The starting design is a 67-residue helical minibinder set against an RloB domain-containing protein from Burkholderiales. Every structure and outcome described here comes from a computational prediction, and none from an experiment.

Target sequence: MAKRAAPPAQHAVRRAALLVGEGFAEQAFLSHLKSLYVQRGTKYITIKTAKGKGGAYVLNFALNQSRYFAFDEVAAMLDTDAAWGDDQRALAAREKVLVFECQPCLEALLLAVAGERVPQGNSARIKRAFEQALGGEAHDPKLYLNKFPKQVLDDACKRLPVLAAVVKFLTD

Starting binder: QSPSEEFLKEELKDAKEGQFPDEDFYKALAENPERREKVFDLLEKNFGPEYAERIRQRYLKVAAKMQ

Here is the predicted structure of the unmutated complex.
Amino acid sequence: MAKRAAPPAQHAVRRAALLVGEGFAEQAFLSHLKSLYVQRGTKYITIKTAKGKGGAYVLNFALNQSRYFAFDEVAAMLDTDAAWGDDQRALAAREKVLVFECQPCLEALLLAVAGERVPQGNSARIKRAFEQALGGEAHDPKLYLNKFPKQVLDDACKRLPVLAAVVKFLTD
Amino acid sequence: QSPSEEFLKEELKDAKEGQFPDEDFYKALAENPERREKVFDLLEKNFGPEYAERIRQRYLKVAAKMQ
């Protein structure tokens, strides 16, 4: 029965947080943000890639990860262009999964971060525009080192609420 | 298979191939023994003792470097 009580540690135990990305582009971007913003002594961030097919899949992946690995905080970054709507938003809210929506896709957000024009149209058009404007693909980690230094991201946080929310999740 | 079962299979495959997350996952386990015990129990229950032991061995390597 009785839980053996140990004295509390003198320092608060850091929270274990899960941040799920939809694919390898999100993994590369989120890893880059982690390297720039997460400092020792705040919390531990585990990044995982759902390798999924739309927002509902990403959300379900995050819920399963929380269930099996007992994370204190769970967030997901996902594209809104497939399998994402109000039912999924309600589920995420009910299950306390924080969601960072990329409308319609991550490349749209990244173009805006870089100060580039985001074209009208579908995700395929936006991804092509991204590759032309930034000279590389969003899953390439070297692209972030070259094109998304911390100063660019700091400035973008002042005008892009989704980015600011991700950085707040990483640092709070 | 249900979506949950396919999902568990993929996670099991990744863990079996040693593609579990970076060192921060294991550092968090080192810092919180109560959570660590819960995680290993959940891994054994849901993925079996062999996979729980593989994660434990990775944990021990990371914990040893944290001295």
């Amino acid at each position: 029965m009785a839980k053996r009580a140990a004295p509390p540690a003198q320092h608060a135990v850091r929270r274990a947080a899960l941040l799920v990305g939809e694919g390898f582009a999100e993994q590369a971007f989120l890893s880059h943000l982690k390297s720039l913003y997460v400092q020792r002594g705040t919390k531990y961030i585990t990044i995982k890639t759902a390798k999924g097919k739309g927002g509902a899949y990403v959300l379900n992946f995050a819920l399963n990860q929380s269930r099996y690995f007992a994370f204190d905080e769970v967030a997901a970054m996902l594209d809104t262009d497939a399998a994402w709507g109000d039912d999924q938003r309600a589920l995420a809210a009910r299950e306390k999964v924080l969601v960072f929506e990329c409308q319609p896709c991550l490349e749209a957000l990244l173009l805006a971060v870089a100060g580039e024009r985001v074209p009208q149209g579908n995700s395929a058009r936006i991804k092509r525009a991204f590759e032309q404007a930034l000279g590389g693909e969003a899953h390439d980690p070297k692209l972030y080192l070259n094109k998304f230094p911390k100063q660019v991201l700091d400035d973008a946080c002042k005008r892009l609420p989704v980015l600011a929310a991700v950085v707040k999740f990483l640092t709070d | 298979q249900s979506p949950s079962e396919e999902f568990l299979k993929e996670e099991l495959k990744d863990a079996k191939e040693g593609q579990f997350p970076d060192e921060d996952f294991y550092k968090a386990l080192a810092e919180n023994p109560e959570r660590r015990e819960k995680v290993f129990d959940l891994l054994e229950k849901n993925f079996g003792p062999e996979y729980a032991e593989r994660i434990r061995q990775r944990y021990l390597k990371v914990a040893a470097k944290m001295q």

The binder's first helix lies by the target's Lys48, Lys51 and Phe61. A loop and the second helix follow the target strand carrying Tyr44 and Thr46, with Lys34 nearby, while the third helix covers the target's Tyr68, Phe69 and Ala70. Each mutant is compared with the parent sequence, meaning the best design up to that point.

## Positions 24 and 38

The first mutant changes aspartate 24 to arginine and lysine 38 to isoleucine. In the second helix, Asp24 forms a salt bridge with target Lys34 and rests against target Tyr44; in the third, Lys38 touches target Ala70.

The result is a large predicted loss, and the parent stays. The binder cannot be placed reliably, so its new contacts are unknown. Putting a positive charge opposite a lysine is a plausible cause, though either mutation could contribute.

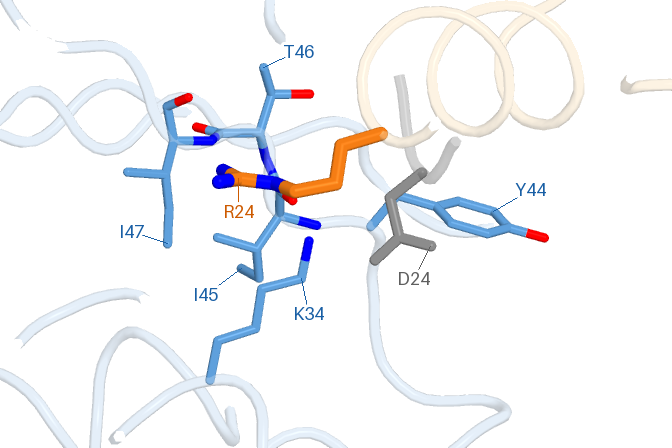
Aspartate 24 to arginine, overlaid on the parent's pose near target Lys34 and Tyr44, with the old side chain gray, the new one orange and target residues blue. In every panel, a dashed line is a polar contact in that particular model; the text follows the consensus of the predictions, so the two can differ.

## Positions 25 and 28

In the second helix, phenylalanine 25 goes to leucine and alanine 28 to serine. Phe25 sits against the target's Thr46, Phe69 and Phe71, and Ala28 against its Tyr44.

This pair is computed to be favorable and becomes the parent sequence. Both positions keep their neighbors, and Leu25 adds a backbone hydrogen bond to target Thr46. Binder Asp24 gains one to the backbone of target Ile45, although a few contacts elsewhere lapse. The smaller leucine may let the helix settle closer to the strand, but its effect cannot be separated from the serine's.

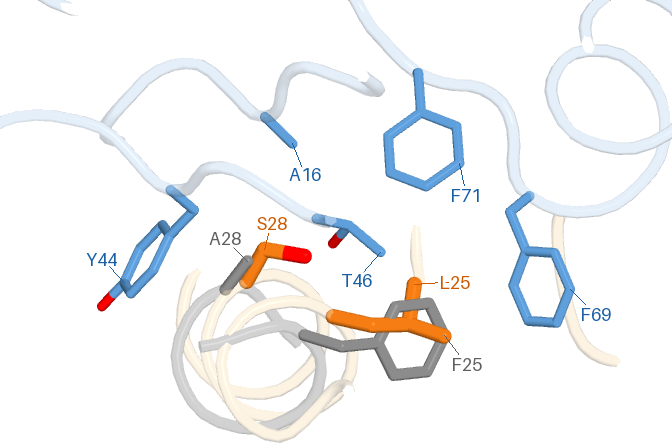
Phenylalanine 25 to leucine and alanine 28 to serine, with target Tyr44, Thr46, Phe69 and Phe71.

## Positions 27 and 46

Next, lysine 27 becomes alanine and asparagine 46 becomes aspartate. Lys27 leans on target Tyr44 from the second helix, and Asn46 on target Tyr68 from the third.

A predicted gain follows, and both mutations carry forward. Ala27 still reaches the target's Tyr44, while Asp46 adds a hydrogen bond to its Tyr68. Both changes make the binder more negative, which probably suits a site rich in lysine and arginine.

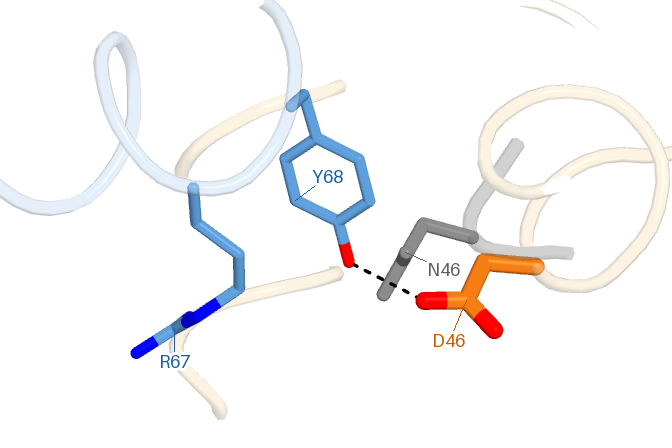
Asparagine 46 to aspartate, beside target Arg67 and Tyr68.

## Positions 4 and 13

Two first-helix residues change: serine 4 to alanine and lysine 13 to glutamate. Ser4 hydrogen-bonds to target Tyr68, and Lys13 only grazes target Lys51.

The mutant is computed to be favorable and takes over as parent. Ala4 gives up the hydrogen bond, but Glu13 forms a salt bridge with target Lys53, as does binder Glu10. Binder Pro3 also picks up a backbone hydrogen bond to target Asn64. Turning likely repulsion into attraction is an appealing explanation, though the alanine may help too.

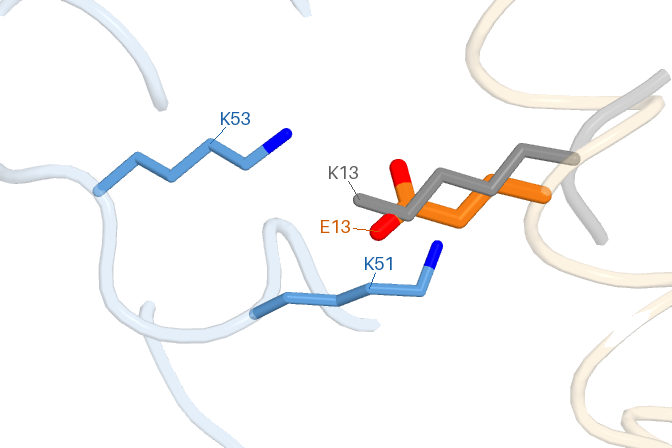
Lysine 13 to glutamate, near target Lys51 and Lys53.

## Positions 10 and 35

Here glutamate 10 changes to tyrosine and arginine 35 to lysine. Glu10 pairs with the target's Lys51 and Lys53, hydrogen-bonds to its Tyr57 and touches its Phe61. From the third helix, Arg35 hydrogen-bonds to the target backbone at Phe69 and Ala70.

Together they bring a large predicted loss, so neither is kept. Tyr10 retains the hydrogen bond but neither salt bridge. Lys35 finds target Asp72 yet holds the backbone only at Ala70, perhaps because it lacks arginine's broad fan of hydrogen bond donors.

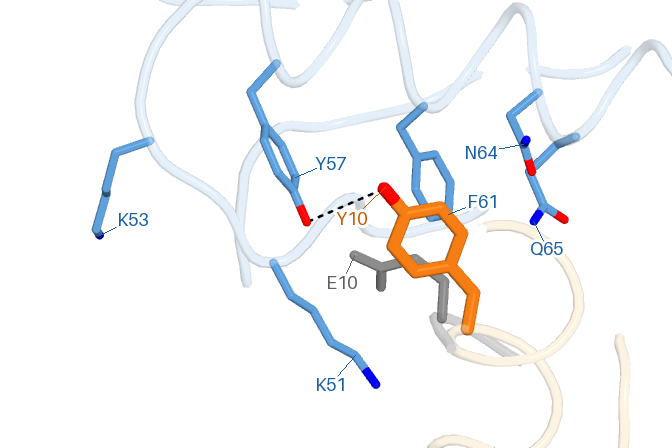
Glutamate 10 to tyrosine, among target Lys51, Lys53, Tyr57 and Phe61.

## Positions 22 and 24

This mutant takes aspartate 22 to tryptophan and aspartate 24 to lysine. Both acids pair with target Lys34. Asp22, in the loop, also touches target Thr46 and hydrogen-bonds to the backbone of target Ile47, while Asp24 bonds to that of Ile45.

The change is computed to be strongly unfavorable, leaving the parent in place. No dependable binding pose emerges. Removing both partners of the target's Lys34 probably undoes an important anchor.

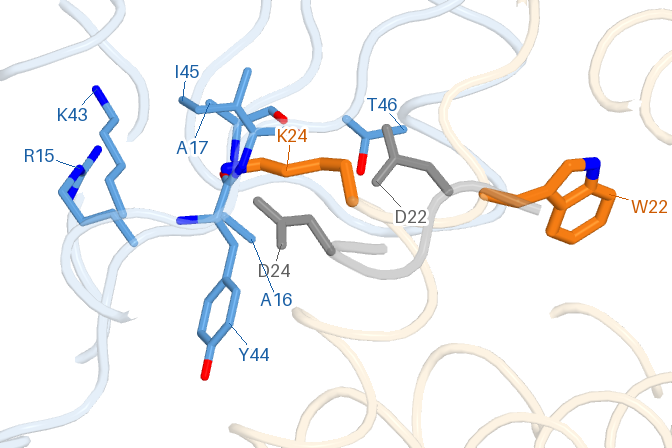
Aspartate 22 to tryptophan and aspartate 24 to lysine, overlaid on the parent's pose near target Tyr44, Ile45 and Thr46.

## Positions 22 and 25

Aspartate 22 now becomes leucine, and leucine 25 becomes isoleucine. Asp22 links to the target's Lys34 and strand backbone; Leu25 bonds to its Thr46 and nestles against its Phe69 and Phe71.

The predicted loss is large, and the pair is dropped. Leu22 makes no lasting contact, while Ile25 keeps its neighbors but loses the backbone hydrogen bond. A hydrocarbon side chain cannot replace aspartate's polar links, and isoleucine's branching may also shift the helix.

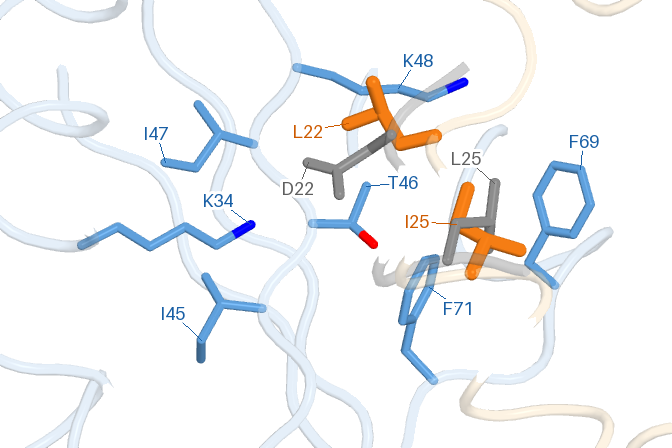
Aspartate 22 to leucine and leucine 25 to isoleucine, with target Lys34, Thr46, Phe69 and Phe71.

## Positions 35 and 47

In the third helix, arginine 35 goes to glutamine and phenylalanine 47 to tryptophan. Arg35 holds the target backbone at Phe69 and Ala70, and Phe47 lies against target Tyr68.

This combination is computed to be highly unfavorable and is set aside. The binder's placement is too uncertain to read contacts from. Glutamine may be too short for the backbone bonds, or tryptophan too bulky.

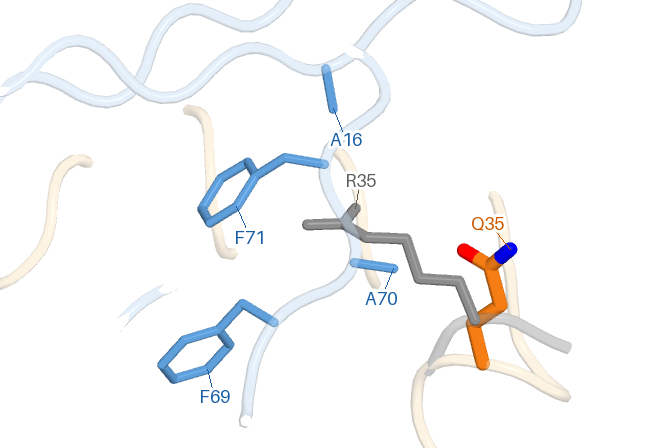
Arginine 35 to glutamine, with target Ala16, Phe69, Ala70 and Phe71.

## Positions 4 and 22

The mutations are alanine 4 to valine and aspartate 22 to histidine. Ala4 just brushes target Tyr68, whereas Asp22 engages the target's Lys34, Thr46 and Ile47.

The parent stands, as this mutant shows a large predicted loss. Val4 adds no contact. His22 touches the target's Thr46 and Lys48 but makes neither the salt bridge nor the backbone bond. Three different replacements have now accompanied losses, suggesting that position 22 needs its small acid.

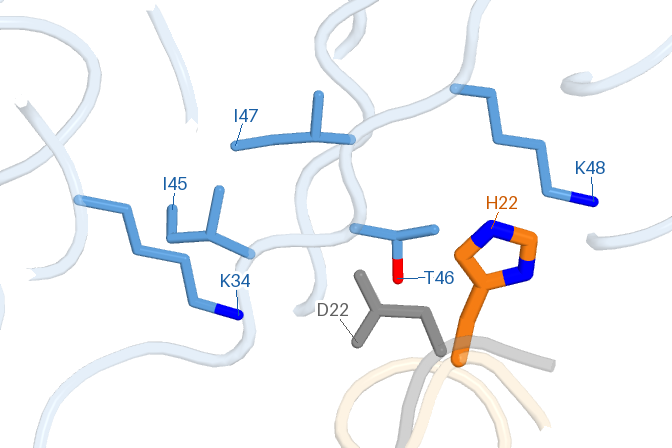
Aspartate 22 to histidine, near target Lys34, Thr46, Ile47 and Lys48.

## Positions 4 and 19

Alanine 4 changes to methionine and glutamine 19 to isoleucine. Both are at the fringe, Ala4 by target Tyr68 and the loop residue Gln19 by target Phe24 and Gln27.

The outcome is computed to be very unfavorable, and the mutant is discarded. Met4 does settle against the target's tyrosine, while Ile19 has no stable partner. Binder Pro3 loses its hydrogen bond and Glu10 its bridge to target Lys53. The first helix may be displaced, but the contacts do not clearly explain so large an effect.

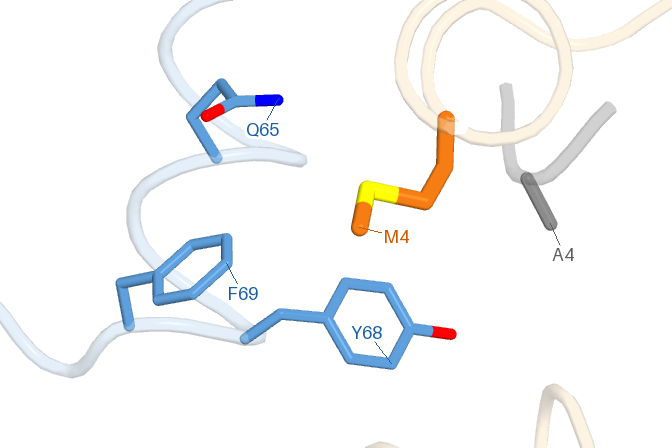
Alanine 4 to methionine by target Gln65, Tyr68 and Phe69, with the parent overlaid on the mutant's pose.

## Positions 7 and 11

Within the first helix, phenylalanine 7 becomes methionine and glutamate 11 becomes alanine. Phe7 spans the target's Asn64, Gln65, Tyr68 and Phe69. Glu11 forms a salt bridge with its Lys48 and a hydrogen bond with its Gln65.

A large predicted loss rules this pair out. Met7 reaches only the two aromatic residues, and Ala11 has no consistent contact. Losing both a broad ring and a charge pair probably loosens the helix.

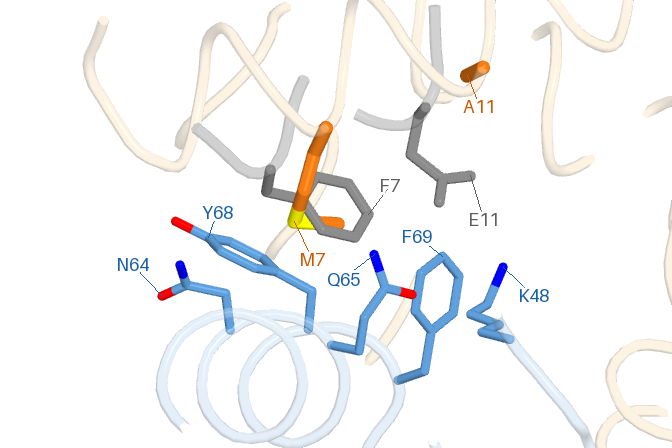
Phenylalanine 7 to methionine and glutamate 11 to alanine, with target Lys48, Asn64, Gln65, Tyr68 and Phe69.

## Positions 17 and 31

This time glutamate 17 goes to leucine and glutamate 31 to aspartate. Glu17, in the first helix, skims target Lys51. Glu31, in the second, hydrogen-bonds to target Tyr44 and holds target Arg14 by both side chain and backbone.

The prediction is essentially unchanged, and the parent is retained. Leu17 rests against the target's Lys51, and the shorter Asp31 keeps target Tyr44 but lets go of Arg14. Either that arginine link is dispensable or the leucine compensates.

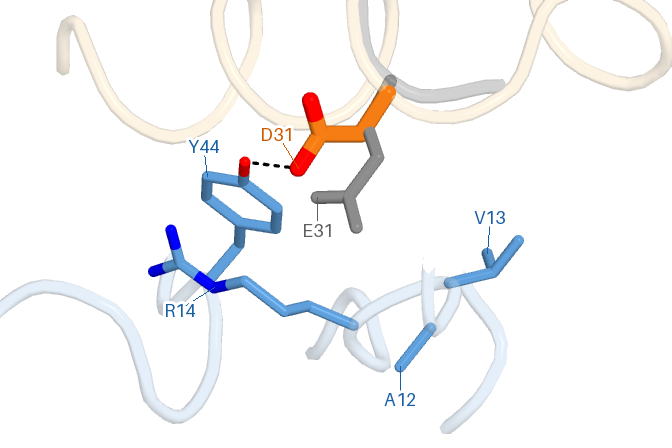
Glutamate 31 to aspartate, near target Val13, Arg14 and Tyr44.

## Positions 4 and 13 again

Alanine 4 becomes isoleucine and glutamate 13 becomes glutamine. Ala4 lies at the edge of target Tyr68, and Glu13 pairs with target Lys53.

These mutations are computed to be strongly unfavorable and go no further. Ile4 gains no contact, Gln13 loses the salt bridge, and binder Glu10 parts from the same lysine. Since glutamine has nearly glutamate's shape, charge looks important here, although the isoleucine could share the blame.

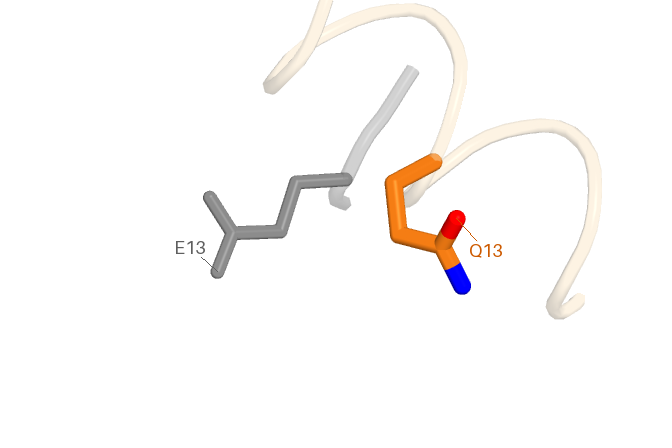
Glutamate 13 to glutamine, with the parent overlaid on the mutant's pose and no target residue close enough to draw.

## Positions 4 and 35

Here alanine 4 changes to glycine and arginine 35 to glutamine. Ala4 has only faint contact with target Tyr68, while Arg35 bonds to the target backbone at Phe69 and Ala70.

There is a predicted loss, so the parent remains. Gln35 still touches target Ala70 but makes neither hydrogen bond, consistent with a need for arginine's reach. Gly4 stays marginal and may weaken the helix through its flexibility.

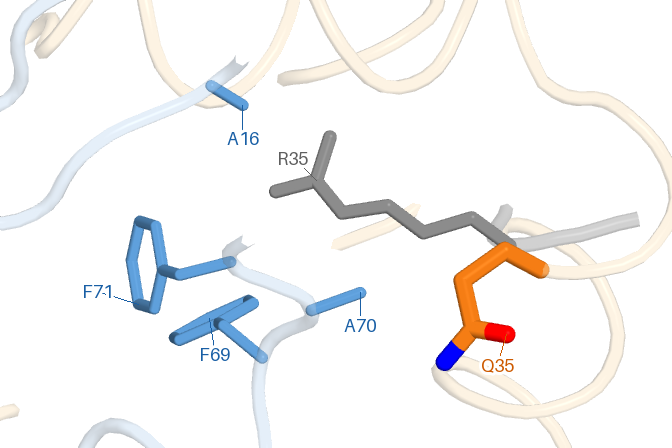
Arginine 35 to glutamine, beside target Phe69, Ala70 and Phe71.

## Positions 3 and 47

The next mutant converts proline 3 to glutamine and phenylalanine 47 to tryptophan. Pro3, early in the first helix, makes a backbone hydrogen bond with target Asn64, and Phe47 touches target Tyr68.

It is rejected with a large predicted loss. Trp47 adds a hydrogen bond to the target's Tyr68, but Gln3 loses contact, and binder Glu10 gives up its bonds to target Lys53 and Tyr57. Proline may help position the helix, though tryptophan appears in both losing mutants at position 47 and remains a suspect.

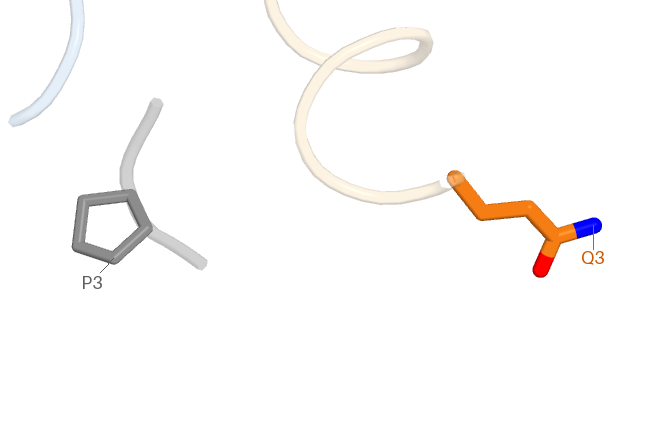
Proline 3 to glutamine, with the parent overlaid on the mutant's pose and no target residue within drawing range.

## Positions 6 and 10

Glutamate 6 goes to alanine and glutamate 10 to aspartate. Glu6 lightly touches the target's Tyr57 and Asn64, while Glu10 engages its Lys51, Lys53, Tyr57 and Phe61.

The pair is computed to be about neutral and is not adopted. Ala6 remains peripheral. Asp10 keeps its contacts with target Tyr57 and Phe61 but loses both salt bridges, so those bridges alone are unlikely to explain the loss seen in the Tyr10 mutant. A negative charge nearby may be enough.

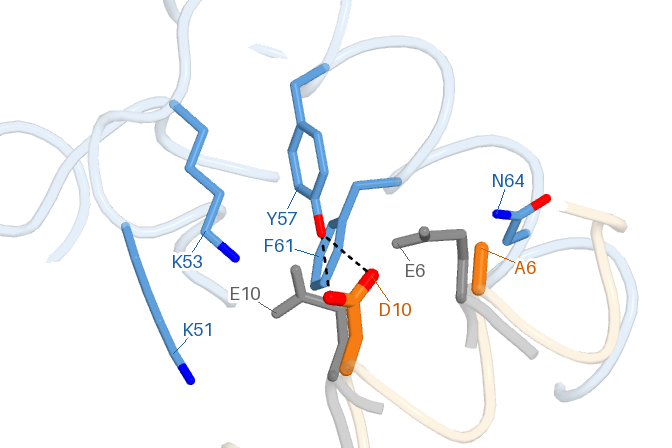
Glutamate 6 to alanine and glutamate 10 to aspartate, with target Lys51, Lys53, Tyr57, Phe61 and Asn64.

## What the target wants

The best design is the fourth mutant, which carries Ala4, Glu13, Leu25, Ala27, Ser28 and Asp46. It represents a large predicted gain over the start, and its interface is modelled with confidence.

Final binder: QSPAEEFLKEELEDAKEGQFPDEDLYASLAENPERREKVFDLLEKDFGPEYAERIRQRYLKVAAKMQ

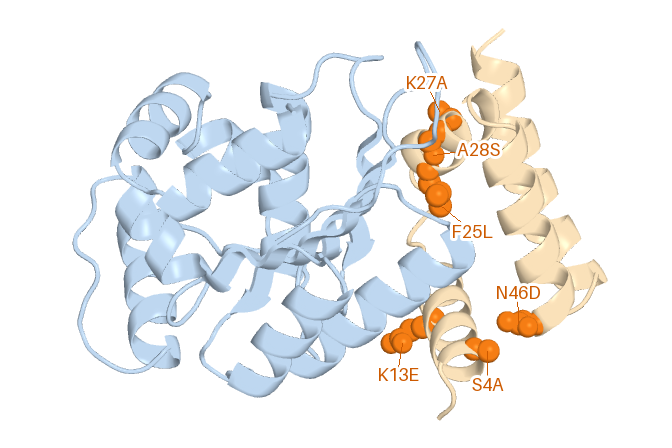
The final complex, with the target pale blue, the binder pale orange and side chains that differ from the start shown as orange spheres.

Mutations always came in pairs, so lessons about single positions are inferences. Above all, the predictions favor acids facing the target's positive charges. Binder Asp22 and Asp24 meet target Lys34 and the strand backbone; Glu10, Glu11, Glu13 and Asp14 meet target Lys48, Lys51 and Lys53; and Asp46 pairs with target Arg67. Aspartate appears tolerable at binder positions 10 and 31.

Between these charges, the favored binder covers the target's aromatic residues. Leu25 lies against target Phe69 and Phe71, and Phe7, Val39, Leu42, Leu43 and Phe47 surround target Tyr68. Small side chains at 27 and 28 sit by target Tyr44, and Arg35 holds the target backbone at Phe69 and Ala70.

The predictions argue against replacing the acids at binder positions 11, 13, 22 and 24 with neutral or positive residues, and against substituting Arg35. They also lean toward keeping Pro3 and Ala4, and away from tyrosine at 10 and tryptophan at 47. An added contact does not ensure a predicted gain when established ones are lost along with it.